Client: My target is a DUF2147 domain-containing protein from Hyphomicrobiales, possibly just one domain of it.

Target: MKAIIALATLALTIQSAAAATSATPPSDDSTVTGFWQQADDDGHVNAWFYFSRVHGLYEGRIVKMFAQPDKPSFDTCARCPGNQKDAPMLGLTIVKGMKRDGLHYQDGTIMDPRDGMSFGAELDLSPDGQKLSVRGYLGLPMLGQTQVWTRLPDETMAPADIPPDSVSPSSD

Starting minibinder: SPEQDRKNLKIALKVIKAQMKIVEKLIKEYPEDKEELEEEYDELRLQRRKVKAMLRYPGSPGKLGPIEIDDD

This is the structural model for those sequences.
């Protein structure tokens, strides 16, 4: 009993040290990590996203939403499946499992939090690192649609202000 | 292009609808496989719903936009 508990405690301390050593390469525009702005074709900003590398894959979550004052806003994802159902929209991971191959990212998914539907995803980072083509597709990549997001500076949000992942642990 | 993407999605919708009709016929012809064939039908219905959602909103899945109850 006591030996098993001690081994679990030791494993946790090892992972904490590894996380501390991965603090920040400065300004890394060669990957999708960092902050991104989604805007409408009219230039109205809809949201900011934060991308990070998690267990060797890339994912992106909502870190700010720009609701209009005279329209209803949704604070939770009522239509999301599984453990994301009723999760806060702020911090909600909608792009996940992206495998990097140079400027191309593939084999992941994108979820539309308005209706909870998930799609295959491909991302393409521009050579200067400033634009991200975000494509959601059904089955084949040619059966999809693409948006272009623009990079925000790394200081857009201080690390302490970045909303954490909104998914609570659950029995999903 | 957005125009080609929309064209491809409309073709996919027609294909999915045709596949659903085929599975309905197979359920009648092979009642011993009904449970598996009904699962296939339900998966096709989900795919049809996803294609319809993409056709409703120009752009891409995950576009947040101003959050509106209707698109008017």
């Amino acid at each position: 009993m006591k030996a098993i508990i001690a081994l679990a405690t030791l494993a946790l301390t090892i992972q904490s040290a590894a996380a501390a050593t991965s603090a920040t390469p400065p300004s890394d525009d060669s990957t999708v990590t960092g902050f991104w702005q989604q805007a409408d074709d009219d230039g109205h900003v809809n949201a900011w996203f934060y991308f990070s590398r998690v267990h060797g894959l890339y994912e992106g979550r909502i870190v700010k939403m720009f609701a209009q004052p005279d329209k209803p806003s949704f604070d939770t994802c009522a239509r999301c499946p599984g453990n994301q159902k009723d999760a806060p929209m702020l911090g909600l991971t909608i792009v996940k499992g992206m495998k990097r191959d140079g400027l191309h990212y593939q084999d992941g998914t994108i979820m539309d939090p308005r209706d909870g539907m998930s799609f295959g995803a491909e991302l393409d980072l521009s050579p200067d690192g400033q634009k991200l083509s975000v494509r959601g597709y059904l089955g084949l990549p040619m059966l999809g649609q693409t948006q272009v997001w623009t990079r925000l500076p790394d200081e857009t949000m201080a690390p302490a202000d970045i909303p954490p992942d909104s998914v609570s642990p659950s029995s999903d | 292009s957005p125009e080609q993407d929309r064209k491809n999605l409309k073709i996919a919708l027609k294909v999915i609808k045709a596949q659903m009709k085929i599975v309905e016929k197979l359920i009648k012809e092979y009642p011993e496989d009904k449970e598996e064939l009904e699962e296939e039908y339900d998966e096709l219905r989900l795919q049809r719903r996803k294609v319809k959602a993409m056709l409703r909103y120009p752009g891409s899945p995950g576009k947040l936009g101003p959050i509106e109850i209707d698109d008017d």

What is the site like?

Consultant: It spans strands and neighboring loops, mixing hydrophobic and polar side chains. The 72-residue binder meets it with two helices and a trailing loop. The structures are modeled, so every effect on binding is a prediction, not a measurement.

Client: What happens when the binder takes L9I, S60D and E68G?

Consultant: Predicted affinity falls, so the starting design stays. Binder L9, in helix 1, originally rests on target L143 and Q145. In the loop, S60 only grazes the surface, while E68 forms a salt bridge with target K71, which glycine cannot supply. The mutant has no reliable pose, leaving the cause uncertain.

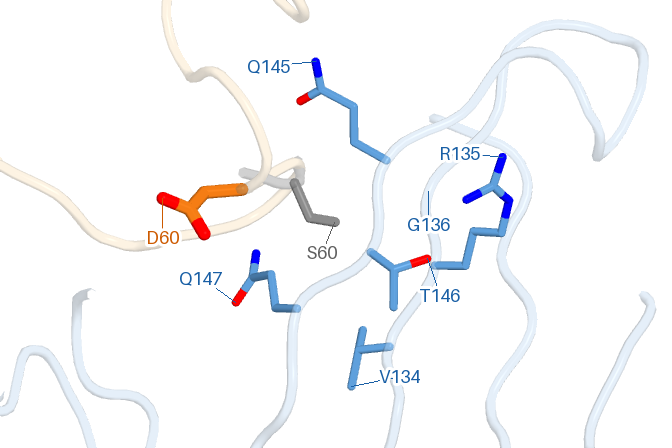
S60D near target R135, Q145 and Q147, with the old side chain gray, the new one orange and target residues blue. In every panel, a dashed line is a polar contact in that particular model; only those that persist from model to model count as bonds in the text.

Client: And L9K, M54H and L64F?

Consultant: That is computed to be strongly unfavorable. Binder M54, in helix 2, lies against target F119, Y137 and G144, and loop residue L64 against target A47, F49, I62 and P113. Added polarity at 9 and 54 may suit their hydrophobic neighbors poorly, but the mutant cannot be placed with confidence.

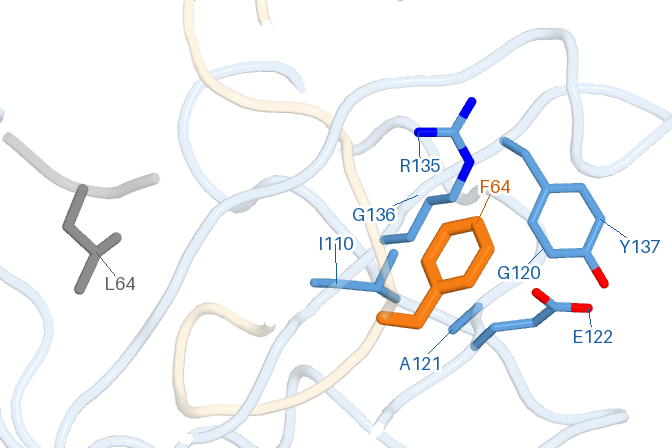
L64F laid onto the earlier pose, with target I110, R135 and Y137.

Client: What about M54I with N63 replacing lysine, the K63N swap?

Consultant: Predicted affinity rises, making this the best design so far. Binder I54 keeps its contacts with target F119 and G144 and its backbone hydrogen bond to Q145. Loop position 63 trades a salt bridge with target D40 for hydrogen bonds to N46 and Q147, natural partners for an amide. Binder Y57 also gains a hydrogen bond to target D115. Either swap could be responsible, and both carry forward.

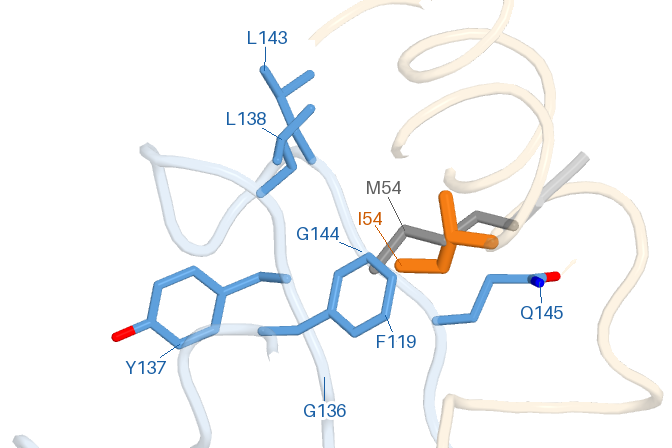
M54I beside target F119, Y137, G144 and Q145.

Client: From there, how do R49Y, L55S and G59Q fare?

Consultant: They are computed to be unfavorable and are dropped. In helix 2, position 49 still touches target M117, and 55 still only brushes target Q145. Loop position 59 exchanges its backbone hydrogen bond to target Q145 for a hydrogen bond to D41 and contact with Q147. These changes don't clearly explain the decline.

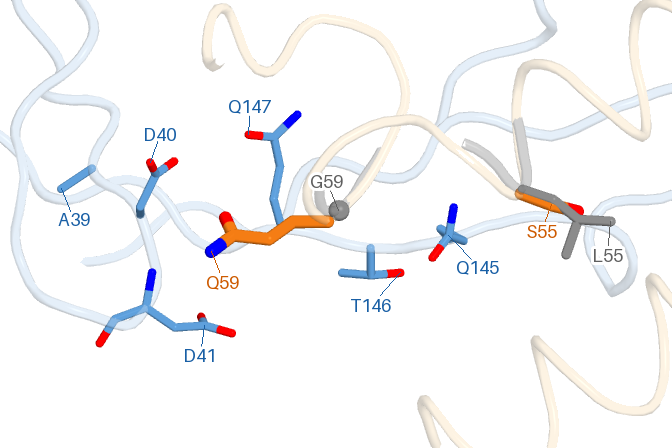
G59Q and L55S with target D41, Q145 and Q147.

Client: What do R49E, V51I and A53E do in helix 2?

Consultant: Predicted affinity falls. Binder E49 nearly loses target M117, while I51 stays on target L138. Where alanine made little contact, E53 forms a salt bridge with target R114 but also approaches D112 and D115. Repulsion from those acidic groups may outweigh the new pairing.

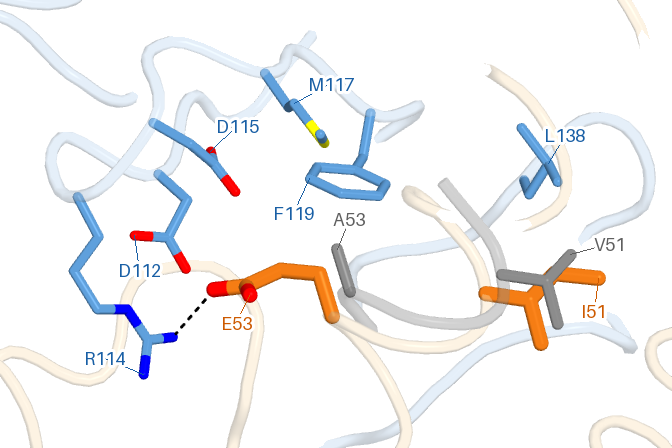
A53E and V51I with target D112, R114, D115 and L138.

Client: How about G59I and N63K?

Consultant: Here predicted affinity falls sharply. The pose shifts, and binder I59 reaches target I110, but K63 lacks asparagine's hydrogen bonds to target N46, Q147 and R114. Binder K50 also lets go of target S118 and F119. The cost may lie in this rearrangement, and neither swap can be blamed alone.

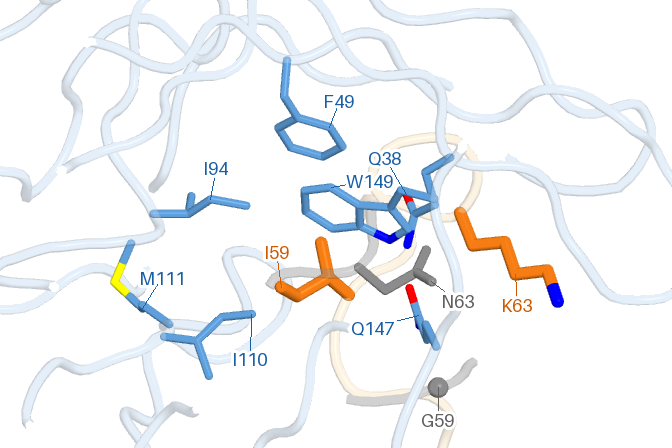
N63K and G59I with target Q38, I110 and Q147, the old binder laid onto the new pose.

Client: And P61L, N63S and L64H in the loop?

Consultant: The set is computed to be very unfavorable. Like proline, binder L61 touches target I110, F119 and G136. However, S63 loses asparagine's hydrogen bonds, and H64 loses leucine's contacts with target I62 and P113. That stretch of loop probably loosens.

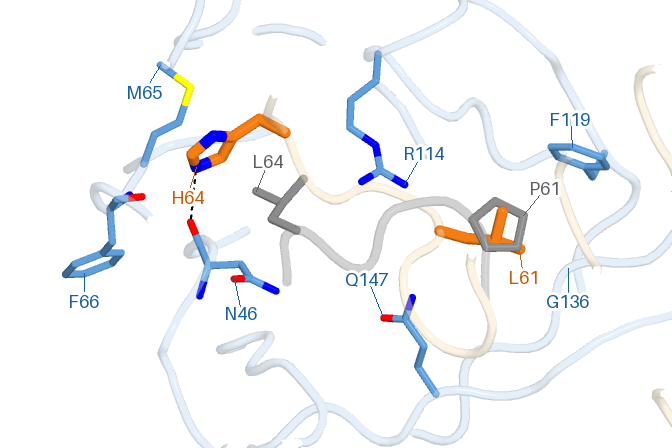
P61L and L64H with target N46, R114 and F119, the old binder laid onto the new pose.

Client: What comes of A12V with L64K?

Consultant: A large fall in predicted affinity. Binder K64 leaves target I62 and P113, a hydrophobic surface that presumably suits a charge poorly, and makes only a backbone hydrogen bond to target R114. The binder shifts, and in helix 1, V12 only skims target L143 while L9 loses it altogether.

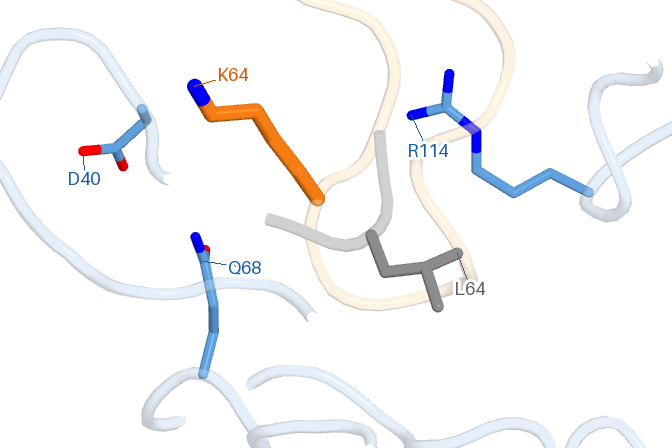
L64K with target D40, Q68 and R114, the old binder laid onto the new pose.

Client: What about K50N, P58A and P61V?

Consultant: This mutant is computed to be highly unfavorable, and its placement is uncertain. In the best design so far, binder K50 lies along target F119 and L138 and hydrogen-bonds to the S118 backbone. Asparagine may be too short for that, and removing the prolines may make the loop floppier.

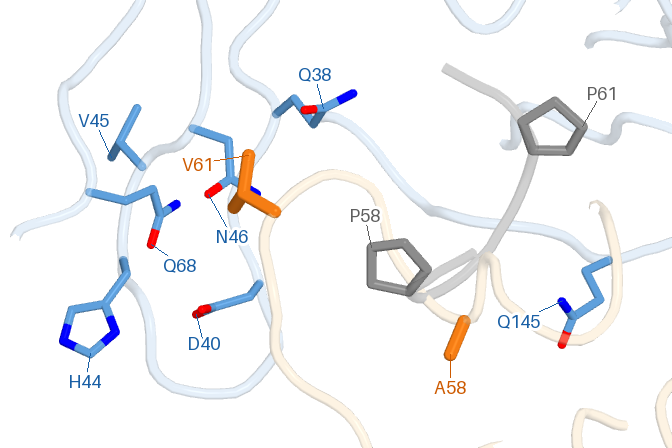
P61V and P58A laid onto the earlier pose, with target Q38, D40 and N46.

Client: And I54M, P61I and G62I?

Consultant: Predicted affinity falls steeply. In a shifted pose, binder M54 adds contacts with target Y137 and L138, but position 61 loses target F119 and Q147, and 62 loses its backbone hydrogen bond to target D112. Proline followed by glycine may allow a turn that branched side chains resist.

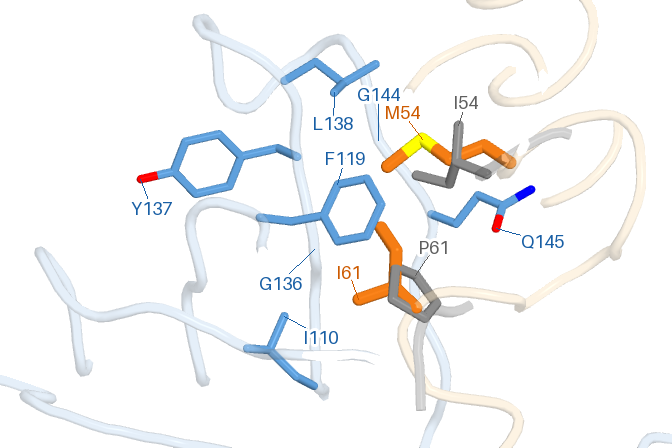
I54M and P61I with target I110, F119 and Y137, the old binder laid onto the new pose.

Client: How do D5S, P61R and G62T turn out?

Consultant: They are computed to be strongly unfavorable, with no dependable pose to inspect. Serine cannot reproduce the salt bridge from binder D5, in helix 1, to target R135. Arginine also puts a charge where P61 meets target I110 and F119. Either could contribute, as could losing glycine's flexibility.

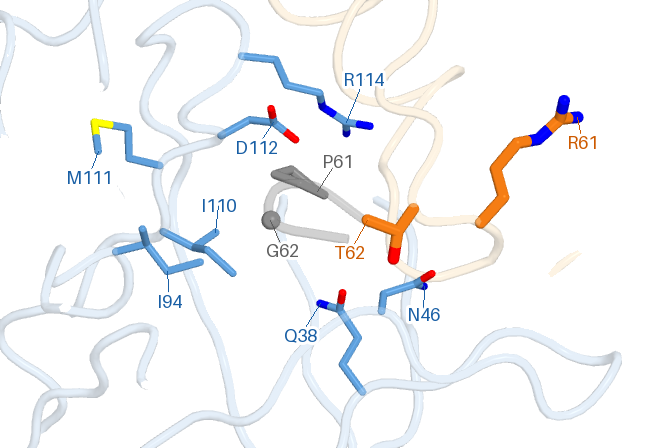
P61R and G62T laid onto the earlier pose, with target Q38, I110 and D112.

Client: What about R49K, N63Q and L64M?

Consultant: Predicted affinity falls a long way, conservative as the swaps are. Binder K49 stays on target M117, and M64 adds contacts including target A47 and M65. The longer Q63 loses the hydrogen bonds to target N46 and Q147, and binder Y57 leaves target D112 and F119. The contacts only partly explain so large a fall.

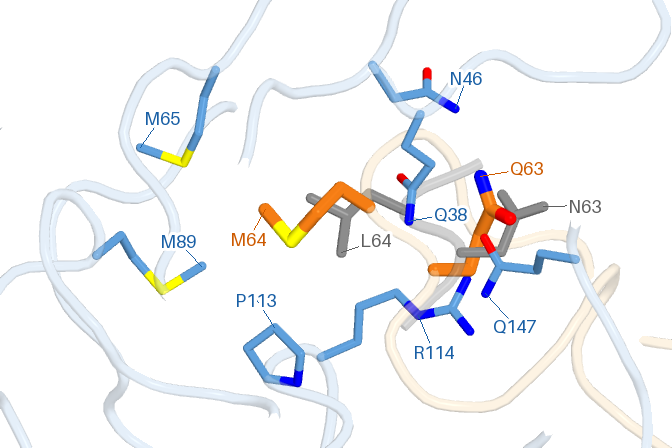
L64M and N63Q with target Q38, N46, M65 and Q147, the old binder laid onto the new pose.

Client: And A53F, I54M and N63K?

Consultant: This combination is computed to be favorable and becomes the best design so far. Binder F53 lies against target D112, D115 and M117, a surface alanine hardly reached. M54 keeps target F119, while K63 gives up the hydrogen bonds to target N46 and Q147. Positions 54 and 63 are now back to their starting residues, so A53F alone accounts for the gain over the start. Its ring probably fills space without glutamate's repulsion.

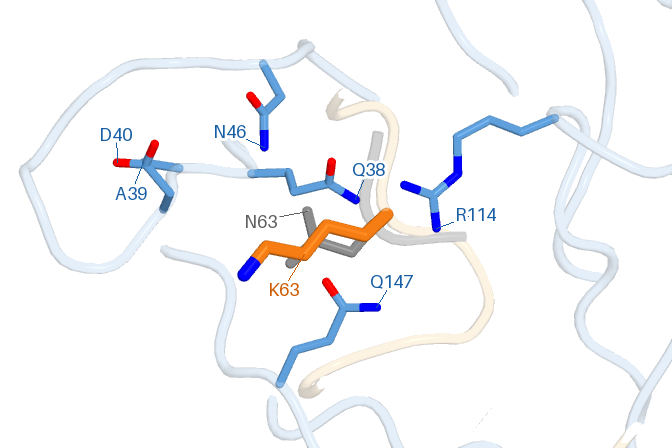
N63K with target Q38, D40, N46, R114 and Q147.

Client: On that background, what do K17Q, R49Y and G59I do?

Consultant: Predicted affinity rises, and all three carry forward. Binder Y49 hydrogen-bonds to target D115, keeps M117 and removes a positive charge near target R79. The pose shifts, and I59 settles against target I110, F119, G136 and Q145, where glycine had no side chain to offer. Position 17, in helix 1, has no stable target contact either way. R49Y and G59I each appeared in a poorer mutant, so their value likely depends on the surrounding sequence.

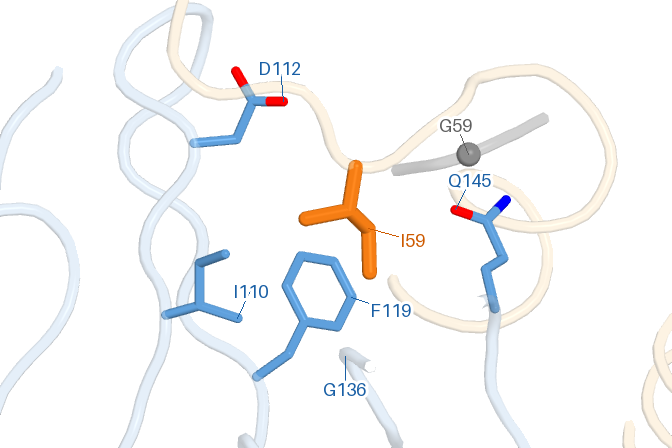
G59I with target I110, F119, G136 and Q145, the old binder laid onto the new pose.

Client: How about D5N, L46F and K50Q?

Consultant: Those are computed to be very unfavorable. Binder N5 reduces the salt bridge with target R135 to a hydrogen bond. In helix 2, Q50 loses target F119 and the S118 backbone, while F46 touches target M117 as leucine did. The losses at 5 and 50 are the likelier causes.

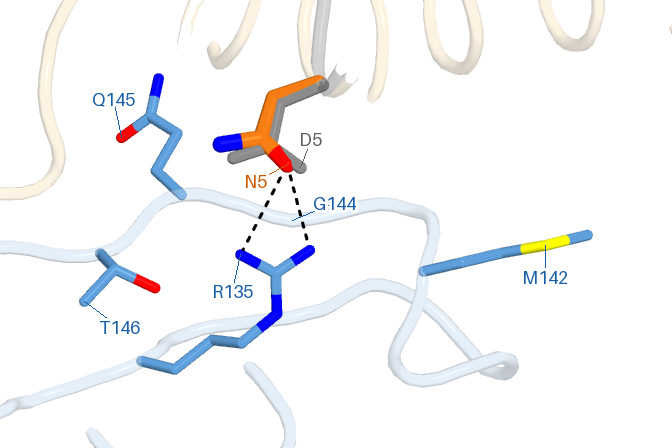
D5N with target R135, M142 and G144.

Client: Which design is best overall?

Consultant: The one carrying K17Q, R49Y, A53F and G59I. Its predicted affinity is far above the start's, and its interface is confidently modeled.

Final design: SPEQDRKNLKIALKVIQAQMKIVEKLIKEYPEDKEELEEEYDELRLQRYKVKFMLRYPISPGKLGPIEIDDD

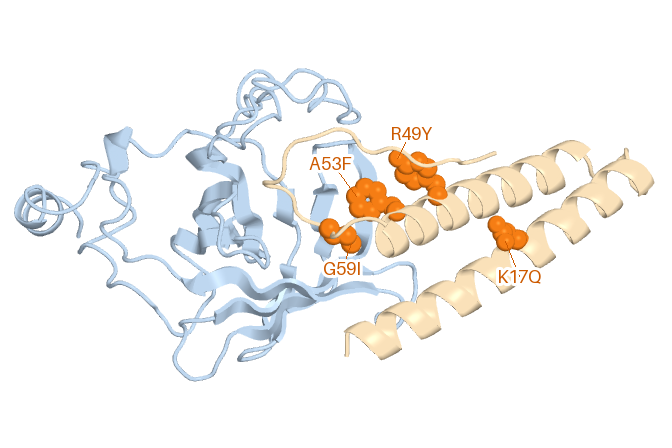
The final complex, target pale blue and binder pale orange, with side chains that differ from the start as orange spheres.

Client: So what does this target want from a binder?

Consultant: The predictions favor hydrophobic cover around target I110, M117 and F119, with polar anchors at the edges. On the binder, that means an aromatic ring at 53, the best-isolated gain, and methionine or isoleucine at 54. Alongside F53, they favor tyrosine at 49 together with isoleucine at 59.

They also favor keeping binder D5 for target R135, L9 and A12 for target L143, and the long K50 for target S118 and F119. In the loop, P61 ends up against target F49, I94, I110 and W149, G62 hydrogen-bonds to target Q38, and L64 lies by target Q68 and F74. Every mutant replacing those loop residues is computed to be much poorer, so avoid changing them, and avoid acidic side chains near target D112 and D115. Because the swaps come in groups, most of these single-position preferences remain inferences.